A tryptophan on a loop of ribulose-phosphate 3-epimerase is the most distinctive residue of this site, offering a broad aromatic face to a 63-residue minibinder. All structures and effects on binding described here come from computation, and none has been measured.

Target sequence: MPSAQRRKVAASILSADHAYLADQIKLVEEHVELIHIDCMDAHFVPVLSVGPVVVEAVRRVTALPLHCHLMVERPDALFEDFARAGADIVTSHVEAVEDPAKVVRKAGDLGMRAGLALNPETGVDAVVPHLESLDRVLVMSVHPGWAGQEFLDGALPKIEQVRREIDRQGLAVEVEVDGGINERTGPKCLEAGATVLAAASSIFKAARPGEAARRLAALAREES

Starting binder: GRLSFTAAEQRRLRRKVVAFQREFMASGGKTNEEFRAAAEKVEDPELREILGLPSPLDAAARQ

Co-folded model of the target and the binder:
């Protein structure tokens, strides 16, 4: 069954020029499968970023699925706002929730698909009991909270471990990787079992973001 | 397993992590190597556990 699994690229708008966000998205949207939106609250991570107001704006300019990565305390308290804004997938950090099953159920009740994310220091066993109900597991390959970090190789065995457990249970759960993703690290993640590459600066800080997105997507297709 | 922390404990410990990250950034820290070096100097056992580091007793035993 591995040859049937489509590998995908998500464009993270964290590194896009937000003064021209619609134009930035237009440069890449024909080459990627998702828009990844990093929502940070200055409490779970040291930085404040964007929220539902920006999600609503992005929804107006693209038909692509919107994956909202919530690096926030009490993420489920915001789910109604994200659903209204047009989020398709909402991912909470396991480190921010006491009862992941309840959080996943609430997302579904509001018409969104649910993900659970793992910080670099968090082991895979935090998400294994919940895999059957997830759209995706998001493996952080940097410490969340600021841009420009280098990929942490320790993410690779974690990706492998999650992939094995998903396959063992016969599930159709995506493994998304976020942090330091580029043409060198992307293929390593795909080989380890990732199915979605979330890339920010390697796309939006490139001289030609559309071409950068296309090349990363081509690498993902070669692995299928 | 579930982490052994309540939601309130997780938020408290997360604030410790955020304070550490802010100090690292304020000192001009940028690279993974610099972050690991700063993290290895952490003595607080709760912060070490959250960062995925060995306990201070285990770290001392490894010289």
């Amino acid at each position: 069954m591995p040859s049937a699994q489509r590998r995908k690229v998500a464009a993270s708008i964290l590194s896009a020029d937000h003064a021209y966000l619609a134009d930035q998205i237009k440069l890449v949207e024909e080459h990627v499968e998702l828009i990844h939106i990093d929502c940070m609250d200055a409490h779970f991570v040291p930085v404040l970023s964007v929220g539902p107001v920006v999600v609503e704006a992005v929804r107006r300019v693209t038909a692509l699925p919107l994956h909202c990565h919530l690096m926030v305390e009490r993420p489920d308290a915001l789910f109604e706002d994200f659903a209204r804004a047009g989020a398709d997938i909402v991912t909470s950090h396991v480190e921010a929730v006491e009862d992941p099953a309840k959080v996943v159920r609430k997302a579904g009740d509001l018409g969104m698909r649910a993900g659970l994310a793992l910080n670099p220091e968090t082991g895979v066993d935090a998400v294994v009991p919940h895999l059957e109900s997830l759209d995706r597991v998001l493996v952080m390959s940097v410490h969340p909270g600021w841009a420009g970090q280098e990929f942490l190789d320790g993410a690779l065995p974690k990706i492998e471990q999650v992939r094995r457990e998903i396959d063992r249970q016969g599930l159709a759960v995506e493994v998304e990787v976020d942090g330091g993703i580029n043409e060198r690290t992307g293929p390593k993640c795909l080989e380890a079992g990732a199915t979605v590459l979330a890339a920010a600066s390697s796309i939006f800080k490139a001289a030609r973001p559309g071409e950068a997105a296309r090349r990363l997507a081509a690498l993902a297709r070669e692995e299928s | 397993g579930r982490l052994s922390f309540t939601a309130a404990e997780q938020r408290r410990l997360r604030r410790k992590v955020v304070a550490f990250q802010r100090e690292f950034m304020a000192s001009g820290g940028k690279t993974n190597e610099e972050f690991r070096a700063a993290a290895e100097k952490v003595e607080d056992p709760e912060l070490r556990e959250i960062l995925g580091l060995p306990s201070p007793l285990d770290a001392a035993a490894r010289q």

At the start, Gln21, Phe24 and Met25 of the binder's first helix lie against that tryptophan, Trp146. The same helix covers target Phe44, Val45 and Pro46, and its Arg14 forms a salt bridge with target Glu121. The second helix reaches target His143, Glu150 and Leu152. Each mutant is made from, and compared with, the best design so far, called the incumbent.

How does the methionine 25 to lysine mutant compare with the incumbent in affinity?

Prediction: It falls short. Binder Met25 rests against target Pro46 and Trp146, whereas the lysine mutant cannot be placed on the target with confidence. A charged tip probably suits these rings less well than methionine's nonpolar chain. The starting design stays.

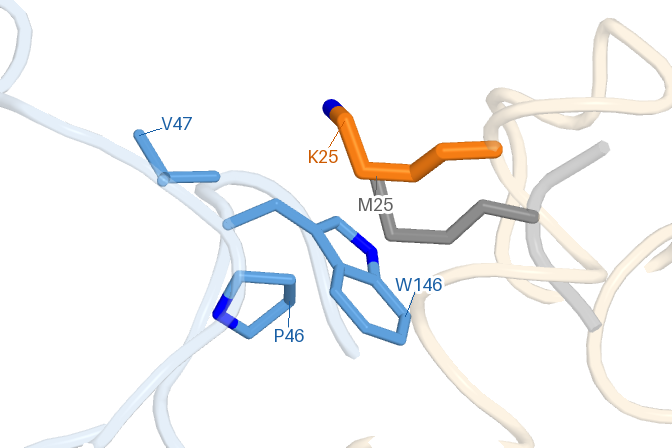
Methionine 25 to lysine, with the old side chain gray, the new one orange, and target Pro46, Val47 and Trp146 blue. Each close-up shows one of several predicted models, with close polar atoms joined by dashes; the text goes by what most predictions agree on, which may be fewer bonds.

Would you expect glutamine 21 to arginine, with phenylalanine 35 to leucine, to loosen the binder's hold?

Prediction: Yes, the modelled hold loosens. Binder Gln21 lies against target Pro46 and Trp146, and Phe35, in the second helix, meets target His143. No reliable pose emerges for the mutant. Either the added charge or the lost aromatic ring could be responsible, and neither mutation is kept.

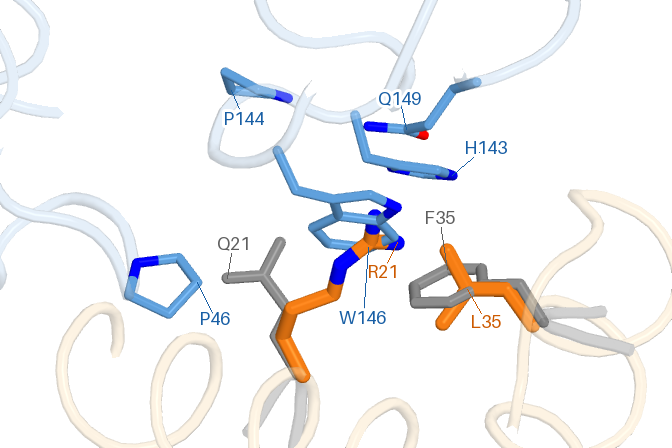
Glutamine 21 to arginine and phenylalanine 35 to leucine, laid onto the earlier pose near target Pro46, His143 and Trp146.

Would glutamine 10 to serine hurt how the binder sticks?

Prediction: No, it should help greatly. In the first helix, Gln10 only grazes target Glu95 and Val97. Serine nestles against target Glu95 and Glu121 and hydrogen-bonds to Glu121 and Thr122. The pose shifts: binder Ala7 leaves target Glu98, while binder Phe5 gains backbone-to-backbone hydrogen bonds with target Glu121 and Gly123. The shorter side chain plausibly lets the two backbones approach and pair. This mutant becomes the incumbent.

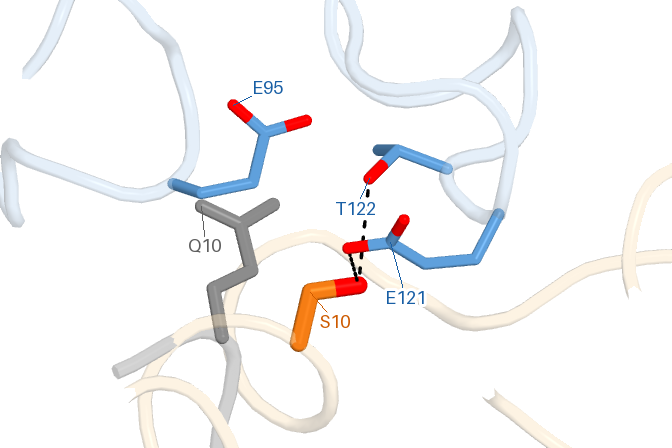
Glutamine 10 to serine, with the old binder laid onto the new pose beside target Glu95, Glu121 and Thr122.

How would you rate arginine 14 to glutamine, with leucine 53 to phenylalanine, for binding?

Prediction: Very harmful, most likely. Like arginine, Gln14 lies on target Phe44 and hydrogen-bonds to its backbone, but it trades the salt bridge with target Glu121 for a hydrogen bond to Asn119. In the binder's third helix, Leu53 leans on that same glutamate, while phenylalanine finds no lasting contact. Binder Met25 also loses target Trp146. Either mutation could be at fault, and both are dropped.

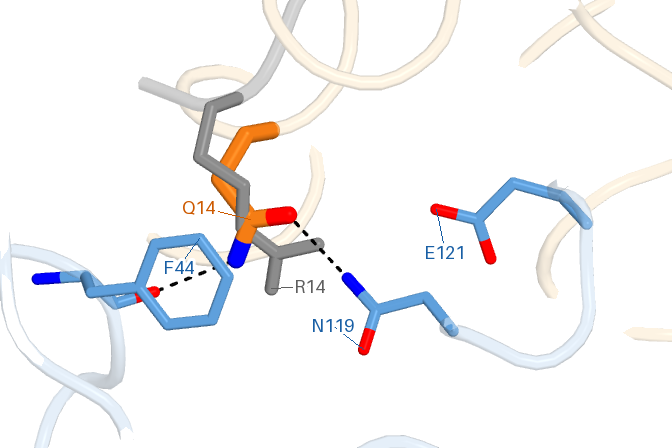
Arginine 14 to glutamine, with target Phe44, Asn119 and Glu121.

How does arginine 14 to lysine, with isoleucine 50 to methionine, compare with the incumbent in affinity?

Prediction: It falls far short. Lysine keeps the positive charge and the contact with target Phe44, but loses the backbone hydrogen bond and the salt bridge. Binder position 50, in the third helix, touches target Glu121 with either side chain. Arginine's longer reach and branched tip may matter more than charge alone, though the methionine could share the blame. The incumbent stands.

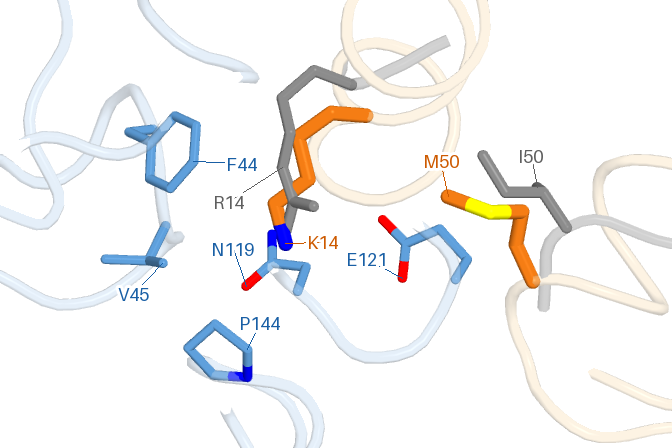
Arginine 14 to lysine and isoleucine 50 to methionine, near target Phe44, Asn119 and Glu121.

Would you expect arginine 36 to glutamate, with proline 56 to arginine, to loosen the hold?

Prediction: No, the computed hold tightens. These positions, in the binder's second and third helices, make no lasting target contact before or after, so direct contacts do not explain the gain. Elsewhere, binder Arg11 reaches target Val97, and binder Pro54 moves from target Gly154 to His143. Binder Arg14 loses its salt bridge, which suggests that the bridge is dispensable. Both mutations are carried forward.

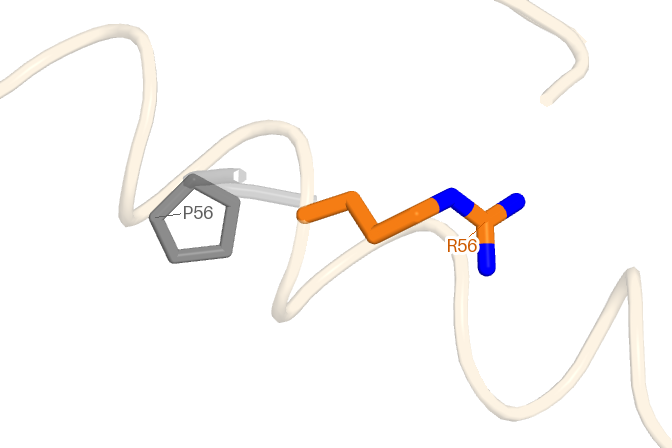
Proline 56 to arginine, with the old binder laid onto the new pose and no target residue close enough to draw.

Would arginine 15 to proline, with serine 55 to tyrosine, hurt how the binder sticks?

Prediction: No, it should help. In the third helix, Ser55 has no regular partner, but tyrosine reaches target His143 and Leu152 and hydrogen-bonds to the histidine. Binder Asp58 gives up some contact with target Asp153 and Gly154. Position 15, in the first helix, stays off the target, and proline usually strains a helix. The tyrosine is thus the likelier contributor, although it is not tested alone. Both mutations join the incumbent.

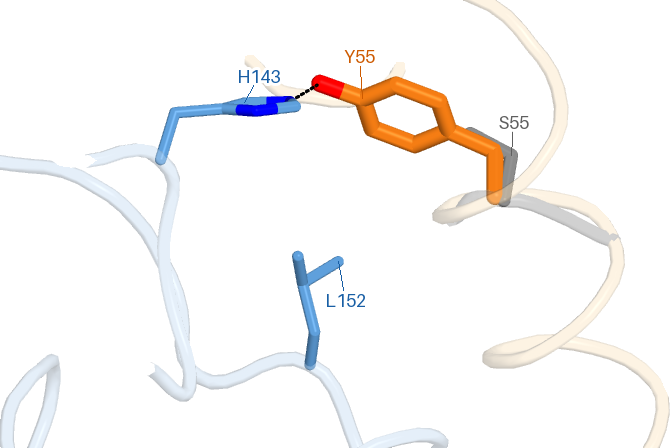
Serine 55 to tyrosine, with target His143 and Leu152.

How would you rate leucine 53 to arginine for binding?

Prediction: Very harmful, most likely. Binder Leu53 sits against target Glu121, so an opposite charge might look attractive, yet arginine settles on nothing in the target. Binder Asp58 also loses its contacts with target Leu152 and Asp153. Since phenylalanine loses the Glu121 contact too, the position seems to suit a compact aliphatic side chain. Leucine stays.

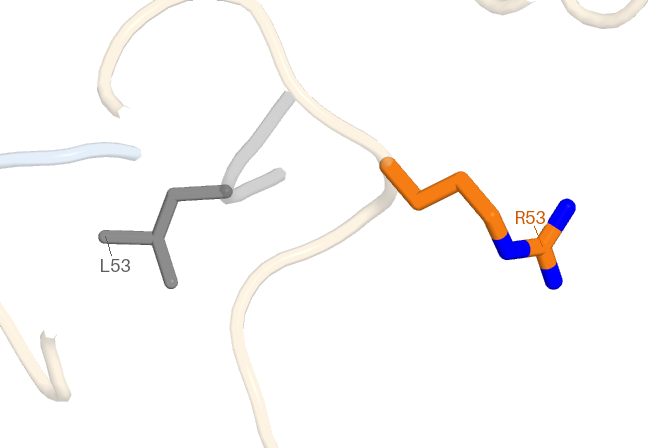
Leucine 53 to arginine, with the old binder laid onto the new pose and no target residue within drawing range.

How does the asparagine 32 to aspartate mutant compare with the incumbent in affinity?

Prediction: It matches closely. In the second helix, Asn32 now only brushes target Glu150 and Leu152. Aspartate meets target Gln149 and hydrogen-bonds to the Glu150 backbone, but binder Tyr55 loses its hydrogen bond to target His143. The gains and the loss may cancel, and the incumbent remains.

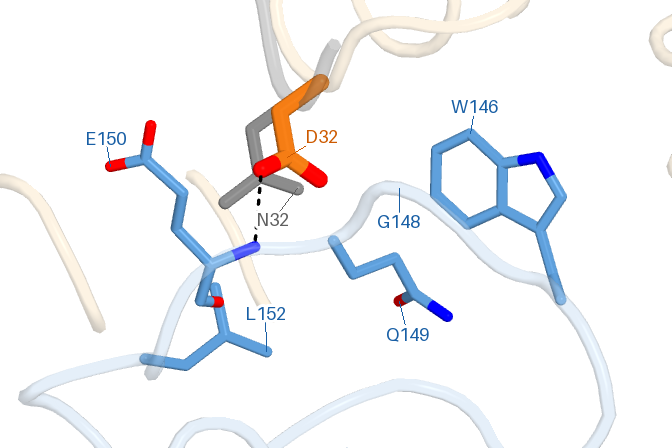
Asparagine 32 to aspartate, near target Gln149, Glu150 and Leu152.

Would you expect serine 4 to alanine to loosen the hold?

Prediction: No, the modelled hold is about the same. In the binder's opening loop, Ser4 skims target Glu121, Thr122 and Gly123, and alanine still skims Glu121 and Gly123. The hydroxyl apparently adds little. The mutation is not adopted.

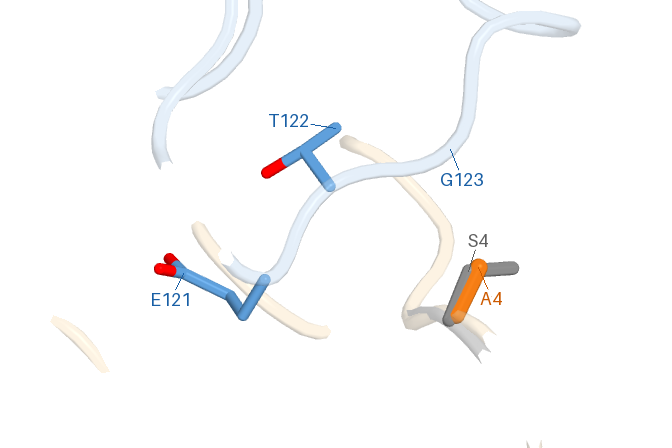
Serine 4 to alanine, with target Glu121, Thr122 and Gly123.

Would glutamate 34 to aspartate hurt how the binder sticks?

Prediction: No, likely no real effect. This second-helix side chain shortens but keeps its charge, and neither version engages the target. A new hydrogen bond between binder Asn32 and target Glu150 brings no evident benefit, so Glu34 stays.

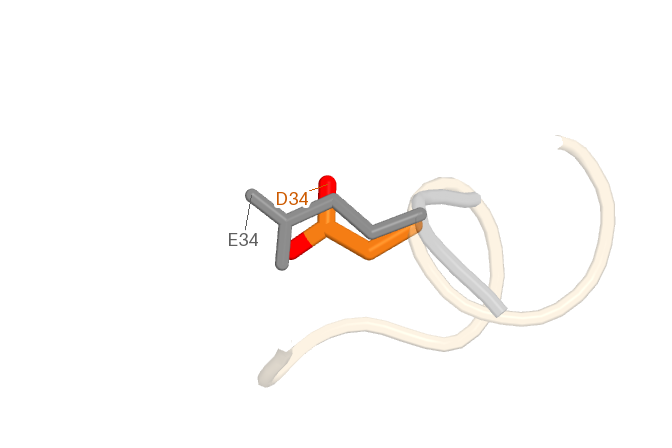
Glutamate 34 to aspartate, with no target residue near enough to show.

How would you rate arginine 14 to aspartate, with isoleucine 50 to valine, for binding?

Prediction: Very harmful, most likely. Aspartate loses both the packing and the backbone hydrogen bond with target Phe44. The binder takes a different pose, in which Val50 is off target Glu121 and merely grazes Ala207. A short acid is probably a poor substitute for arginine beside an acidic loop, though the valine's share is unknown. Both mutations are discarded.

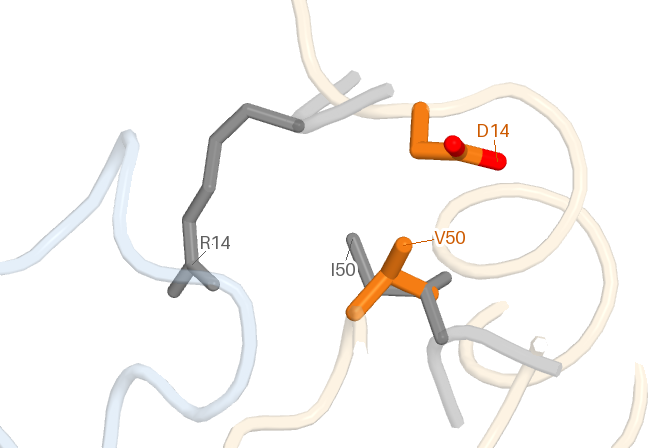
Arginine 14 to aspartate and isoleucine 50 to valine, with the old binder laid onto the new pose and no target residue close enough to draw.

How does the leucine 3 to glutamate mutant compare with the incumbent in affinity?

Prediction: The two match closely. Neither side chain at this binder loop position makes lasting contact with the target, which may be why the added charge is tolerated. The incumbent is unchanged.

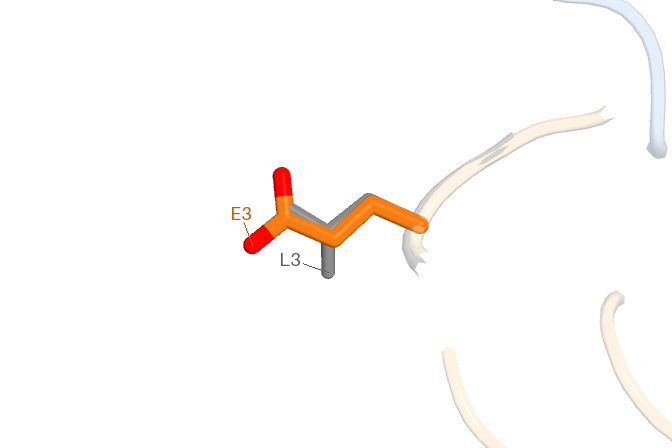
Leucine 3 to glutamate, with no target residue within drawing range.

Would you expect aspartate 58 to glycine to loosen the hold?

Prediction: No, the computed hold is essentially unchanged. In the third helix, Asp58 lies against target Leu152 and hydrogen-bonds to the backbone of Asp153, close to that residue's own negative charge. Glycine makes only glancing contact with target Asp153 and Gly154, and binder Ala61 loses Asp153. Relief from repulsion may offset the lost contacts. Asp58 is retained.

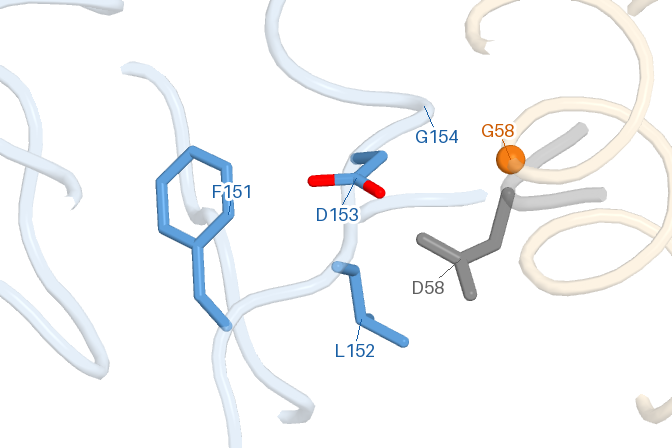
Aspartate 58 to glycine, with target Phe151, Leu152, Asp153 and Gly154.

Would arginine 11 to tyrosine, with valine 18 to leucine, hurt how the binder sticks?

Prediction: Yes, it is expected to hurt. In the first helix, Arg11 lies along target Glu95 and forms a salt bridge with Glu98. Tyrosine touches target Glu95 and Ala96 but loses Glu98. Binder Leu18 keeps valine's contacts with target Val45 and Pro46 and adds Phe44. The lost charge pair or crowding by leucine could explain the decline, and neither mutation is kept.

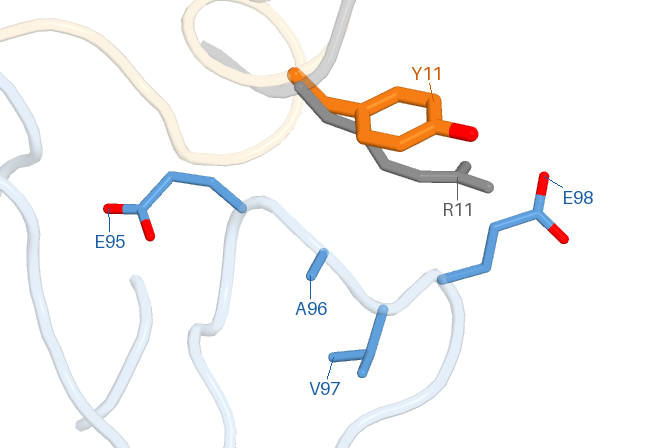
Arginine 11 to tyrosine, with target Glu95, Ala96, Val97 and Glu98.

The best design overall carries glutamine 10 to serine, arginine 15 to proline, arginine 36 to glutamate, serine 55 to tyrosine and proline 56 to arginine. It is predicted to bind far better than the start, with a confidently modelled interface.

Final binder: GRLSFTAAESRRLRPKVVAFQREFMASGGKTNEEFEAAAEKVEDPELREILGLPYRLDAAARQ

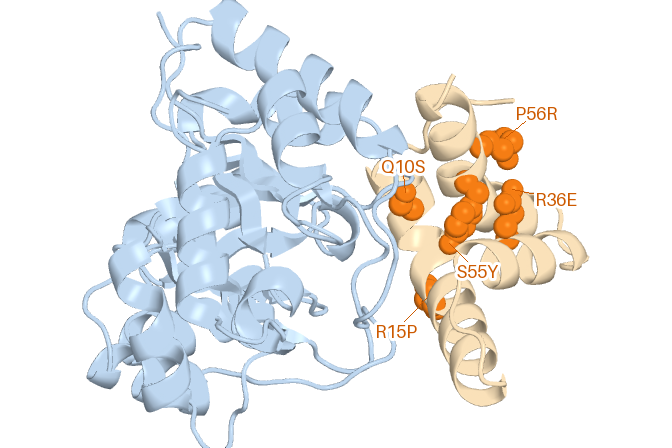
The whole final complex, with the target pale blue, the binder pale orange and side chains that differ from the start as orange spheres.

Against this target, the predictions favor a small hydrogen-bonding residue at binder position 10, with the backbone of binder Phe5 paired to target Glu121 and Gly123. They favor arginine at 14, bonded to the backbone of target Phe44, and arginine at 11, facing target Glu98, although both are only ever replaced alongside another mutation.

Over target Val45, Pro46 and Trp146, the favored surface is uncharged: binder Val18, Gln21 and Met25. Aromatic side chains at binder 35 and 55 appear to suit target His143, while aliphatic ones at 50 and 53 rest against target Glu121. Binder positions 3, 4, 32, 34 and 58 tolerate the mutations tried. The predictions argue against replacing Arg14, and against placing positive charge at binder 25, 53 and possibly 21, even where, as at 53, a target acid lies close by.